The target is a STAS domain-containing protein.

Target sequence: MQEKQLNDLSIRRMMVNNVDMIVAGGECDICSVQLLKDEIAETINEGNKKLIVDVKKLNYLDNSGLAAILWARHKIEENDGRLVVVGLNGKFRRKLSSFGNLLSIVSSVREALGILSKSGLSYKQTSNF

Starting minibinder sequence: MSEEDEVVTEEEIEEMFSLLESMIKFSINVLGINNKKMKKIIKKFKKLEKAFEKGDPSEEELRKLKKALQKLARKALKIQREHFSKN

Folding the sequences together gives this model.
């Protein structure tokens, strides 16, 4: 388990039930989002196909952070993987719903693990990418 | 969990522009994408933005604009997928 920090954003990577998890804490904005992007990219480049991005501990998240998470979902799905977001605020969920089903969002890590343990890799995500 | 897709407000459209702009900026500034496809996305984004700012759009015009923004977001994500980074 390793923690990295850029400005007011901290990122910790850990493994839960053979699923990689990125835990973001503090503030994710245009000044710090590079750290989130780099940690997600490293996880995906290691060949991991199941990823949880836990944002429950963020005190601040803006559209730059949302953009990074959307990129992450798209990037991991290109390699037949799946990303689940834990703890995303309701106003961001509404904003994302305007574009369609762009993210799998749940309230807890237990729920995320439930989604990722299913055989959801038997078909592509074909919603309006 | 509702039929909100049939009622589109200016506030919803403003939020969609804001998120899509951030997706474009992320592509350019964080992912380093600088290609003709992204420049076309930026040009289309600006055209949609100006059309929205000019008018007092009807409900139907807002619905069409939402669909255009959804399509543009899908194109931006596709460009991210196709990008080969040199870094």
């Amino acid at each position: 388990m390793q923690e990295k920090q850029l400005n007011d954003l901290s990122i910790r990577r850990m493994m839960v039930n053979n699923v990689d998890m990125i835990v973001a804490g503090g503030e994710c904005d245009i000044c710090s989002v590079q750290l989130l992007k780099d940690e997600i990219a490293e996880t995906i480049n290691e060949g991991n196909k199941k990823l949880i991005v836990d944002v429950k501990k963020l005190n601040y998240l803006d559209n730059s952070g949302l953009a990074a998470i959307l990129w992450a979902r798209h990037k991991i799905e290109e390699n037949d993987g799946r990303l689940v977001v834990v703890g995303l605020n309701g106003k961001f969920r509404r904003k994302l719903s305007s574009f369609g089903n762009l993210l799998s969002i749940v309230s807890s890590v237990r729920e995320a693990l439930g989604i990722l343990s299913k055989s959801g890799l038997s078909y592509k995500q074909t919603s309006n990418f | 969990m509702s039929e909100e897709d049939e009622v589109v407000t200016e506030e919803e459209i403003e939020e969609m522009f804001s998120l899509l702009e951030s997706m474009i900026k992320f592509s350019i500034n964080v992912l380093g994408i600088n290609n003709k496809k992204m420049k076309k996305i930026i040009k289309k984004f600006k055209k949609l933005e100006k059309a929205f700012e000019k008018g007092d759009p009807s409900e139907e015009e807002l619905r069409k604009l939402k669909k255009a923004l959804q399509k543009l977001a899908r194109k931006a994500l596709k460009i991210q997928r196709e990008h080969f980074s040199k870094n």

All structures and binding outcomes here are a model's predictions, not measurements.

## Mutant 1: V30A and L31Y

Q: On the binder's helix 1, V30 and L31 both touch target K37, and L31 also meets target W71. What happens with V30A and L31Y?

A: The mutant is far less likely to bind, by the model, so the starting sequence remains the working design. No reliable binding pose emerges. Alanine may be too short to fill its place, or tyrosine too bulky, but the two effects cannot be separated.

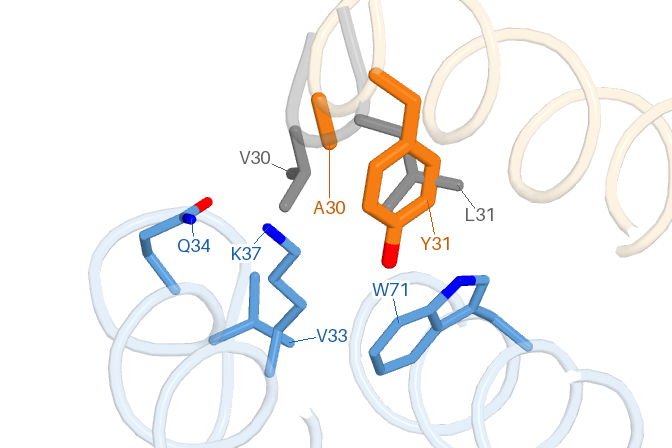
Binder mutations V30A and L31Y, with old side chains in gray, new ones in orange, and target V33, Q34, K37 and W71 in blue. Each close-up shows one of several predicted models, with close polar atoms joined by dashes; only those that persist from model to model count as bonds in the text.

## Mutant 2: E15H and L69M

Q: Binder E15 lies against target K95, while L69, on the binder's helix 3, grazes target F99. How do E15H and L69M fare?

A: The pair is predicted to be very damaging and is dropped. The binder sits differently, and neither new residue keeps a stable contact with the target. Negatively charged glutamate plausibly suits the positive lysine better than histidine does.

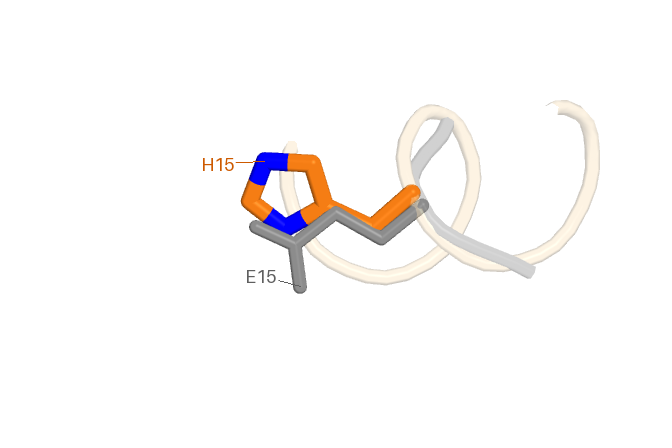
Binder mutation E15H, with the old binder laid onto the new pose and no target residue near enough to draw.

## Mutant 3: L19A and R74Y

Q: Binder L19 nestles among target N63, L66, K95 and F99, whereas binder R74 has no regular partner on the target. What do L19A and R74Y do?

A: By the model, they make binding much less likely, and neither is kept. The binder cannot be placed with confidence. Trimming leucine to alanine probably leaves a hole in a largely hydrophobic patch, though R74Y may contribute.

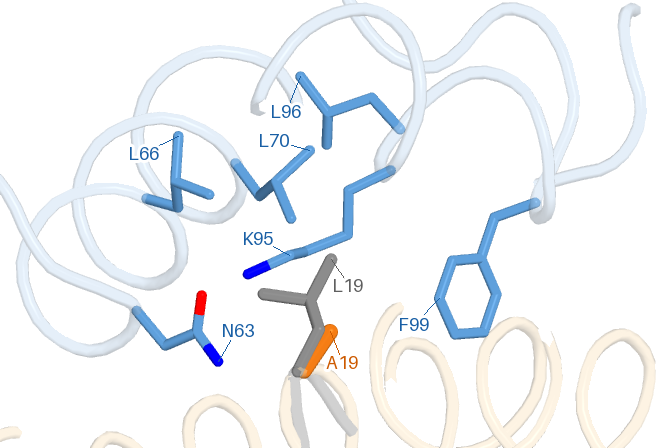
Binder mutation L19A, laid onto the earlier pose among target N63, L66, L70, K95, L96 and F99.

## Mutant 4: S22K and L31I

Q: Binder S22 rests on target N63, and binder L31 on target K37 and W71. What follows from S22K and L31I?

A: Together they are predicted to be highly damaging, so the working design stands. The model finds no convincing complex. A long lysine may not fit where serine did, and isoleucine, which branches closer to the backbone, may not reproduce leucine's packing.

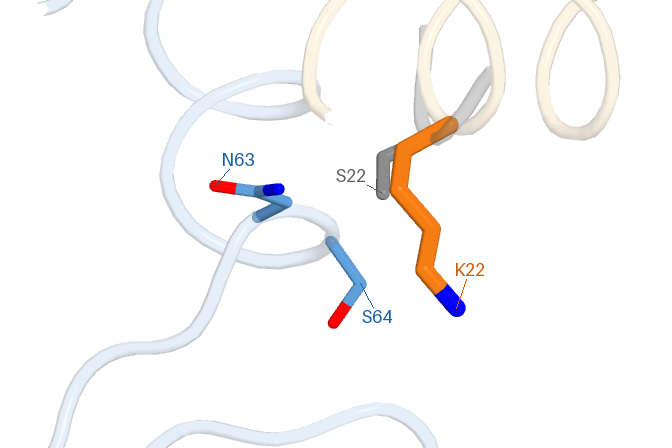
Binder mutation S22K beside target N63 and S64.

## Mutant 5: R74F and L77T

Q: On helix 3, binder L77 leans on target H74, while binder R74 makes no lasting target contact. How does the design respond to R74F and L77T?

A: It becomes far less likely to bind, by the model, and both mutations are discarded. The pose changes, with neither new side chain steadily engaging the target. Threonine is shorter, more polar and less suited to a helix than leucine, which could explain the lost contact.

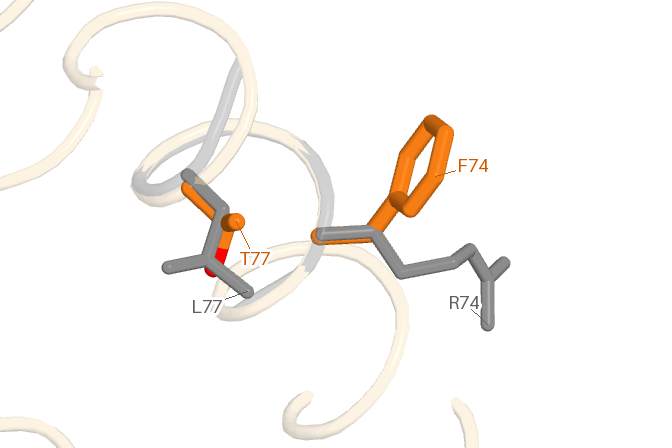
Binder mutations R74F and L77T, with the old binder laid onto the new pose and no target residue within drawing range.

## Mutant 6: E15I and S18N

Q: Binder E15 touches target K95, and binder S18 hydrogen-bonds to target N63. What is the effect of E15I with S18N?

A: The combination is predicted to be severely damaging and is set aside. In an altered pose, binder N18 still hydrogen-bonds to target N63, but binder I15 has no stable partner. Losing the negative charge near the lysine is again a possible cause.

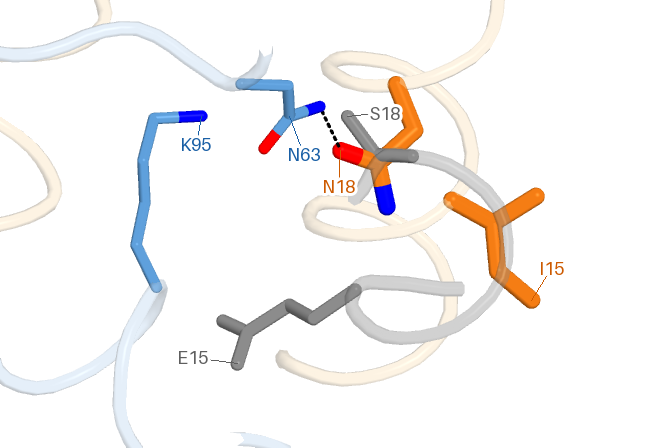
Binder mutations E15I and S18N with target N63 and K95.

## Mutant 7: M23K and R74P

Q: Binder M23 covers target A67 and L70, and binder R74 has no consistent contact across the interface. What comes of M23K and R74P?

A: Binding is much less likely, by the model, and the working design is unchanged. No dependable pose is found. Either mutation could be responsible: lysine brings a charge to a nonpolar surface, and proline can break a helix even where it touches no target residue.

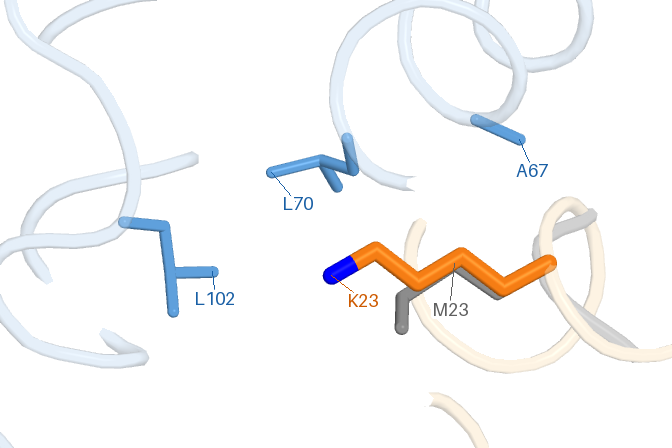
Binder mutation M23K, laid onto the earlier pose near target A67, L70 and L102.

## Mutant 8: M23L and F26P

Q: Binder M23 meets target A67 and L70, and binder F26 spreads across target K37, A67, A68 and W71. How do M23L and F26P turn out?

A: They are predicted to be very damaging and are not carried forward. The binder's placement becomes uncertain. Proline is the likelier culprit, since it removes a well-packed ring and interrupts the helix's backbone hydrogen bonds. The effect of M23L alone is unknown.

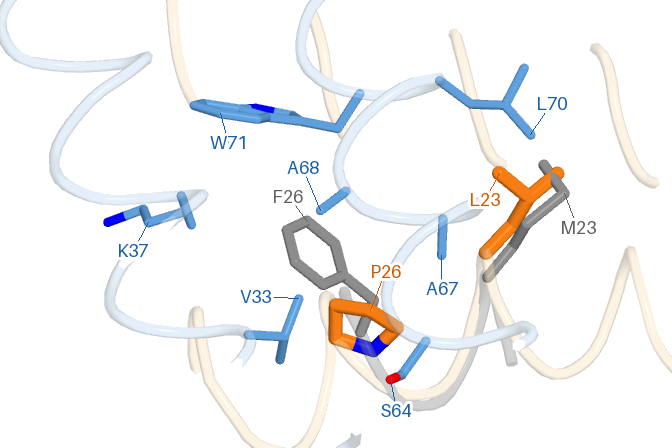
Binder mutations M23L and F26P, laid onto the earlier pose by target residues including K37, A67, A68, L70 and W71.

## Mutant 9: F26Y and L31I

Q: Binder F26 and L31 share target K37 and W71, with the ring also reaching target A67 and A68. What about F26Y and L31I?

A: By the model, this mutant is far less likely to bind, and it is rejected. It yields no trustworthy pose, although both substitutions are chemically modest. Tyrosine's hydroxyl may lack room or a polar partner, but L31I, also present in mutant 4, could equally be at fault.

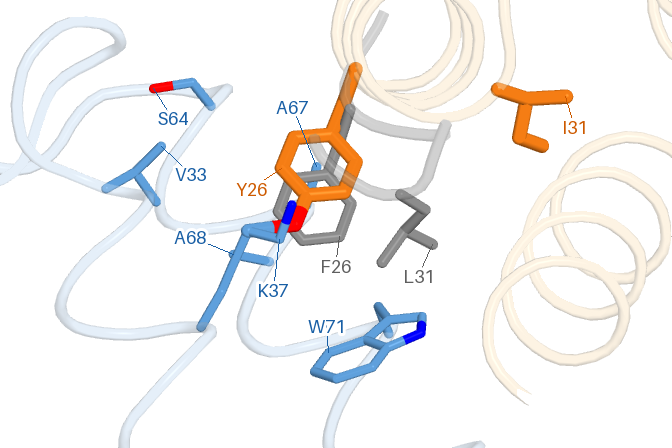
Binder mutations F26Y and L31I with target V33, K37, S64, A67, A68 and W71.

## Mutant 10: F26P and R74G

Q: Binder F26 sits on target K37, A67, A68 and W71, while binder R74 holds no steady contact. What if F26P is paired with R74G?

A: This pairing is predicted to be strongly damaging, and the working design stays. Again the model cannot settle on a complex. That fits a need for the ring and an intact helix 1, although glycine may also loosen helix 3.

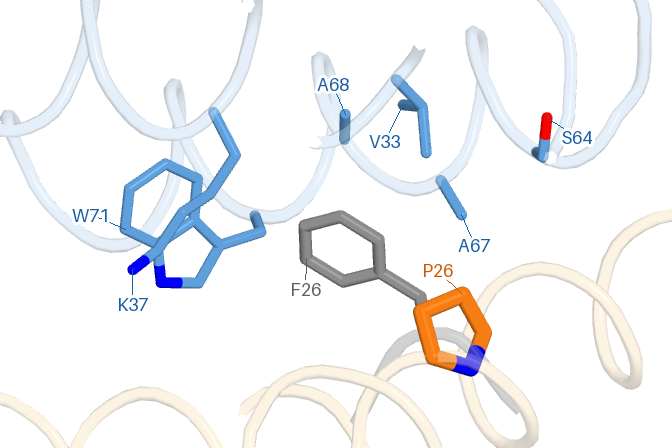
Binder mutation F26P, laid onto the earlier pose against target V33, K37, S64, A67, A68 and W71.

## Mutant 11: E12L and S18T

Q: Binder E12 touches and hydrogen-bonds to target S98, and binder S18 hydrogen-bonds to target N63. Where do E12L and S18T lead?

A: The result is much less likely to bind, by the model, and is not retained. Binder L12 has no stable target contact, binder T18 only brushes target N63, and binder R81 leaves target H74. Losing both hydrogen bonds is a reasonable explanation.

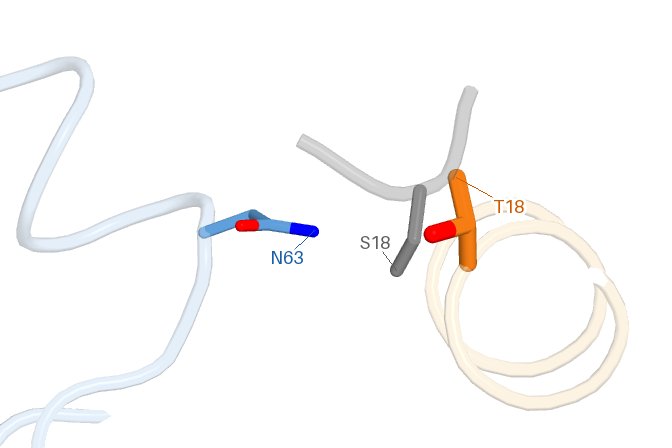
Binder mutation S18T next to target N63.

## Mutant 12: S22N and K78L

Q: Binder S22 lies against target N63, and binder K78 has no persistent target contact. What do S22N and K78L bring?

A: They are predicted to be highly damaging, so both are left behind. Binder N22 still touches target N63 and binder L78 gains no partner, so the contacts do not explain the result.

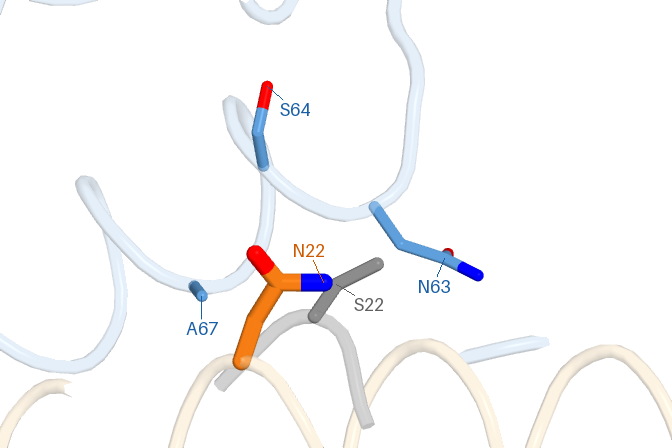
Binder mutation S22N near target N63, S64 and A67.

## Mutant 13: K66L and Q80F

Q: Along helix 3, binder K66 meets target S98, and binder Q80 meets target W71. How do K66L and Q80F compare?

A: The mutant is less likely to bind, by the model, though the drop is smaller than the earlier ones. It is not kept. Binder F80 reaches target L70 as well as W71, but binder L66 only skims target S98, and binder Q70 loses its packing against target F99. The losses at one end of the helix may outweigh the gain at the other.

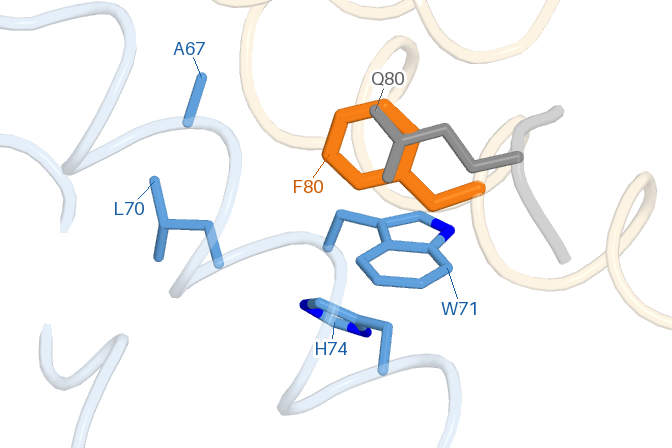
Binder mutation Q80F with target A67, L70, W71 and H74.

## Mutant 14: K67R and L77F

Q: Binder K67 has no regular target partner, while binder L77 touches target H74. What happens with K67R and L77F?

A: The pair is predicted to be strongly advantageous, and this mutant becomes the working design. Binder F77 keeps target H74 and adds target L70 and F129. Farther along, binder F84 gains contact with target H74 and E78, as binder R81 lets go of that histidine.

The larger, flat ring probably fills space that leucine left open. Binder R67 makes no steady target contact, so L77F is the likelier cause, though it is not tested alone.

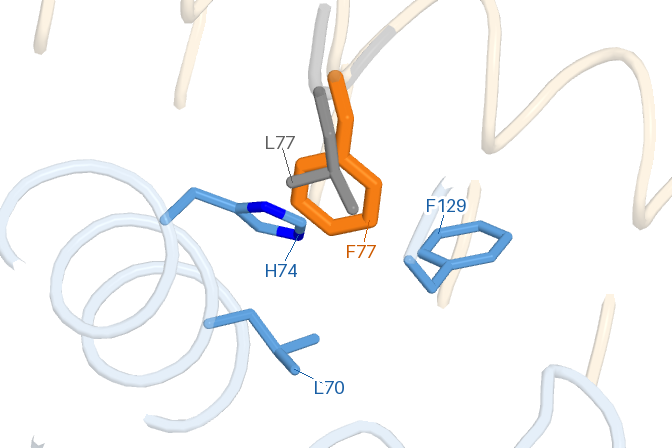
Binder mutation L77F among target L70, H74 and F129.

## Mutant 15: K25L and A73L

Q: In the new working design, binder A73 touches target F99 and F129, and binder K25 has no stable target contact. How do K25L and A73L fare?

A: By the model, the mutant is far less likely to bind, and neither mutation is adopted. No reliable pose remains. Leucine may be too large for the space alanine occupies beside the target's rings, though an effect of K25L cannot be excluded.

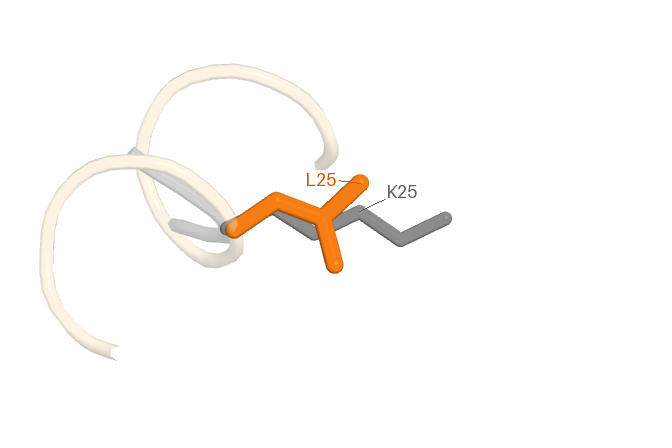
Binder mutation K25L, laid onto the earlier pose, with no target residue close enough to show.

## Mutant 16: F77Y and F84E

Q: Binder F77 contacts target L70, H74 and F129, and binder F84 lies across target W71, H74, K75 and E78. What follows from F77Y and F84E?

A: These mutations are predicted to be very damaging, so both phenylalanines stay. Binder E84 forms a salt bridge with target K75 but gives up the ring's packing, and binder Y77 retains only target L70 and H74. Binder M23, R74 and Q80 also lose touch with target L70, F129 and W71, respectively. The new charge pair apparently cannot make up for so much lost packing.

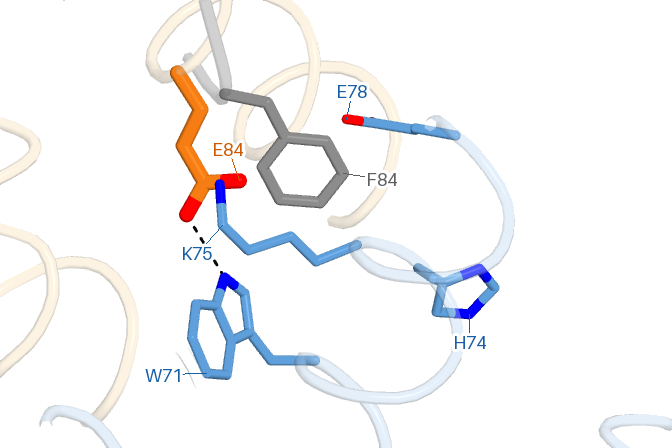
Binder mutation F84E facing target W71, H74, K75 and E78.

## Mutant 17: S18G and S22G

Q: Binder S18 hydrogen-bonds to target N63, and binder S22, one helical turn away, rests on the same residue. What do S18G and S22G do?

A: The mutant is more likely to bind, by the model, and becomes the working design. Binder G18 hydrogen-bonds to target N63 through its backbone, while binder G22 lightly touches target N63, S64 and A67. Binder L19 trades target N63 for L70, and binder F26 gains target V33. Binder M23 loses target L70, and binder R74 loses target F129.

Glycine usually destabilizes a helix, but here removing the side chains may let helix 1 settle closer to the target. That would fit the poor predictions with larger residues at both positions, although none of these mutations is tested alone.

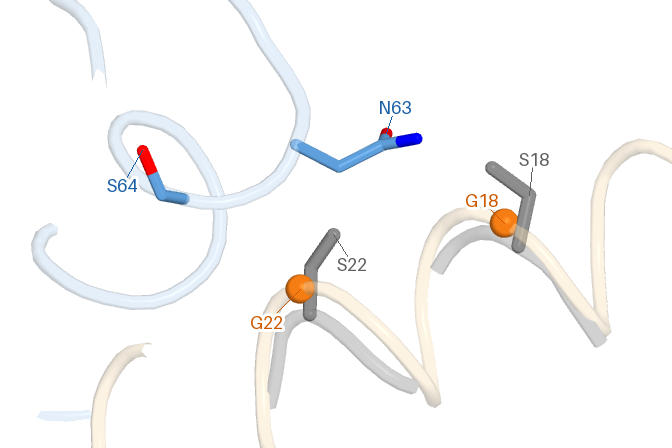
Binder mutations S18G and S22G beside target N63 and S64.

## What the target wants

The best design overall carries S18G, S22G, K67R and L77F. By the model, it is far more likely to bind than the start, and its interface is predicted with confidence.

Final sequence: MSEEDEVVTEEEIEEMFGLLEGMIKFSINVLGINNKKMKKIIKKFKKLEKAFEKGDPSEEELRKLKRALQKLARKAFKIQREHFSKN

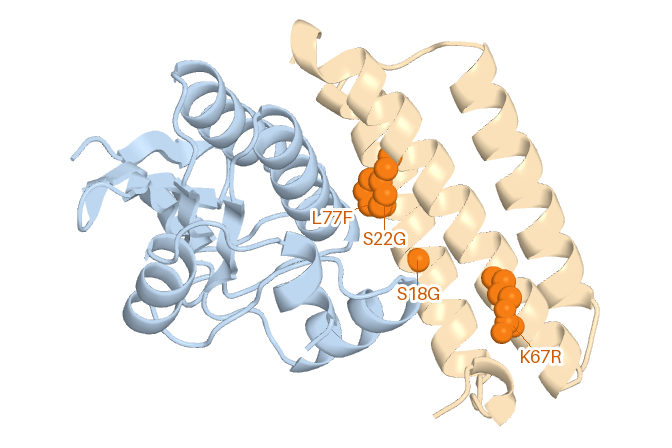
The final complex, with the target in pale blue, the binder in pale orange and side chains that differ from the start as orange spheres.

The predictions favor two binder helices laid over the target's largely hydrophobic helical surface. Since mutations come in pairs, each position's preference is an inference. On helix 1, the favored core is nonpolar: binder L19 against target L66, L70 and F99, binder M23 against target A67, and binder F26, V30 and L31 around target K37 and W71. On helix 3, the model prefers phenylalanine at 77 against target L70 and H74, phenylalanine at 84 across target W71, H74, K75 and E78, and a small alanine at 73 beside target F99.

Opposite target N63, the predictions favor minimal bulk, with glycine at binder positions 18 and 22. They also favor keeping the polar rim, where binder E12 and Q70 hydrogen-bond to target S98, binder K66 touches that serine, and binder E15 lies by target K95.

They argue against proline within these helices, charges in place of binder M23 or F84, smaller residues at 19 or 77, larger ones at 18, 22 or 73, and even modest reshaping of the binder's F26 and L31 pair.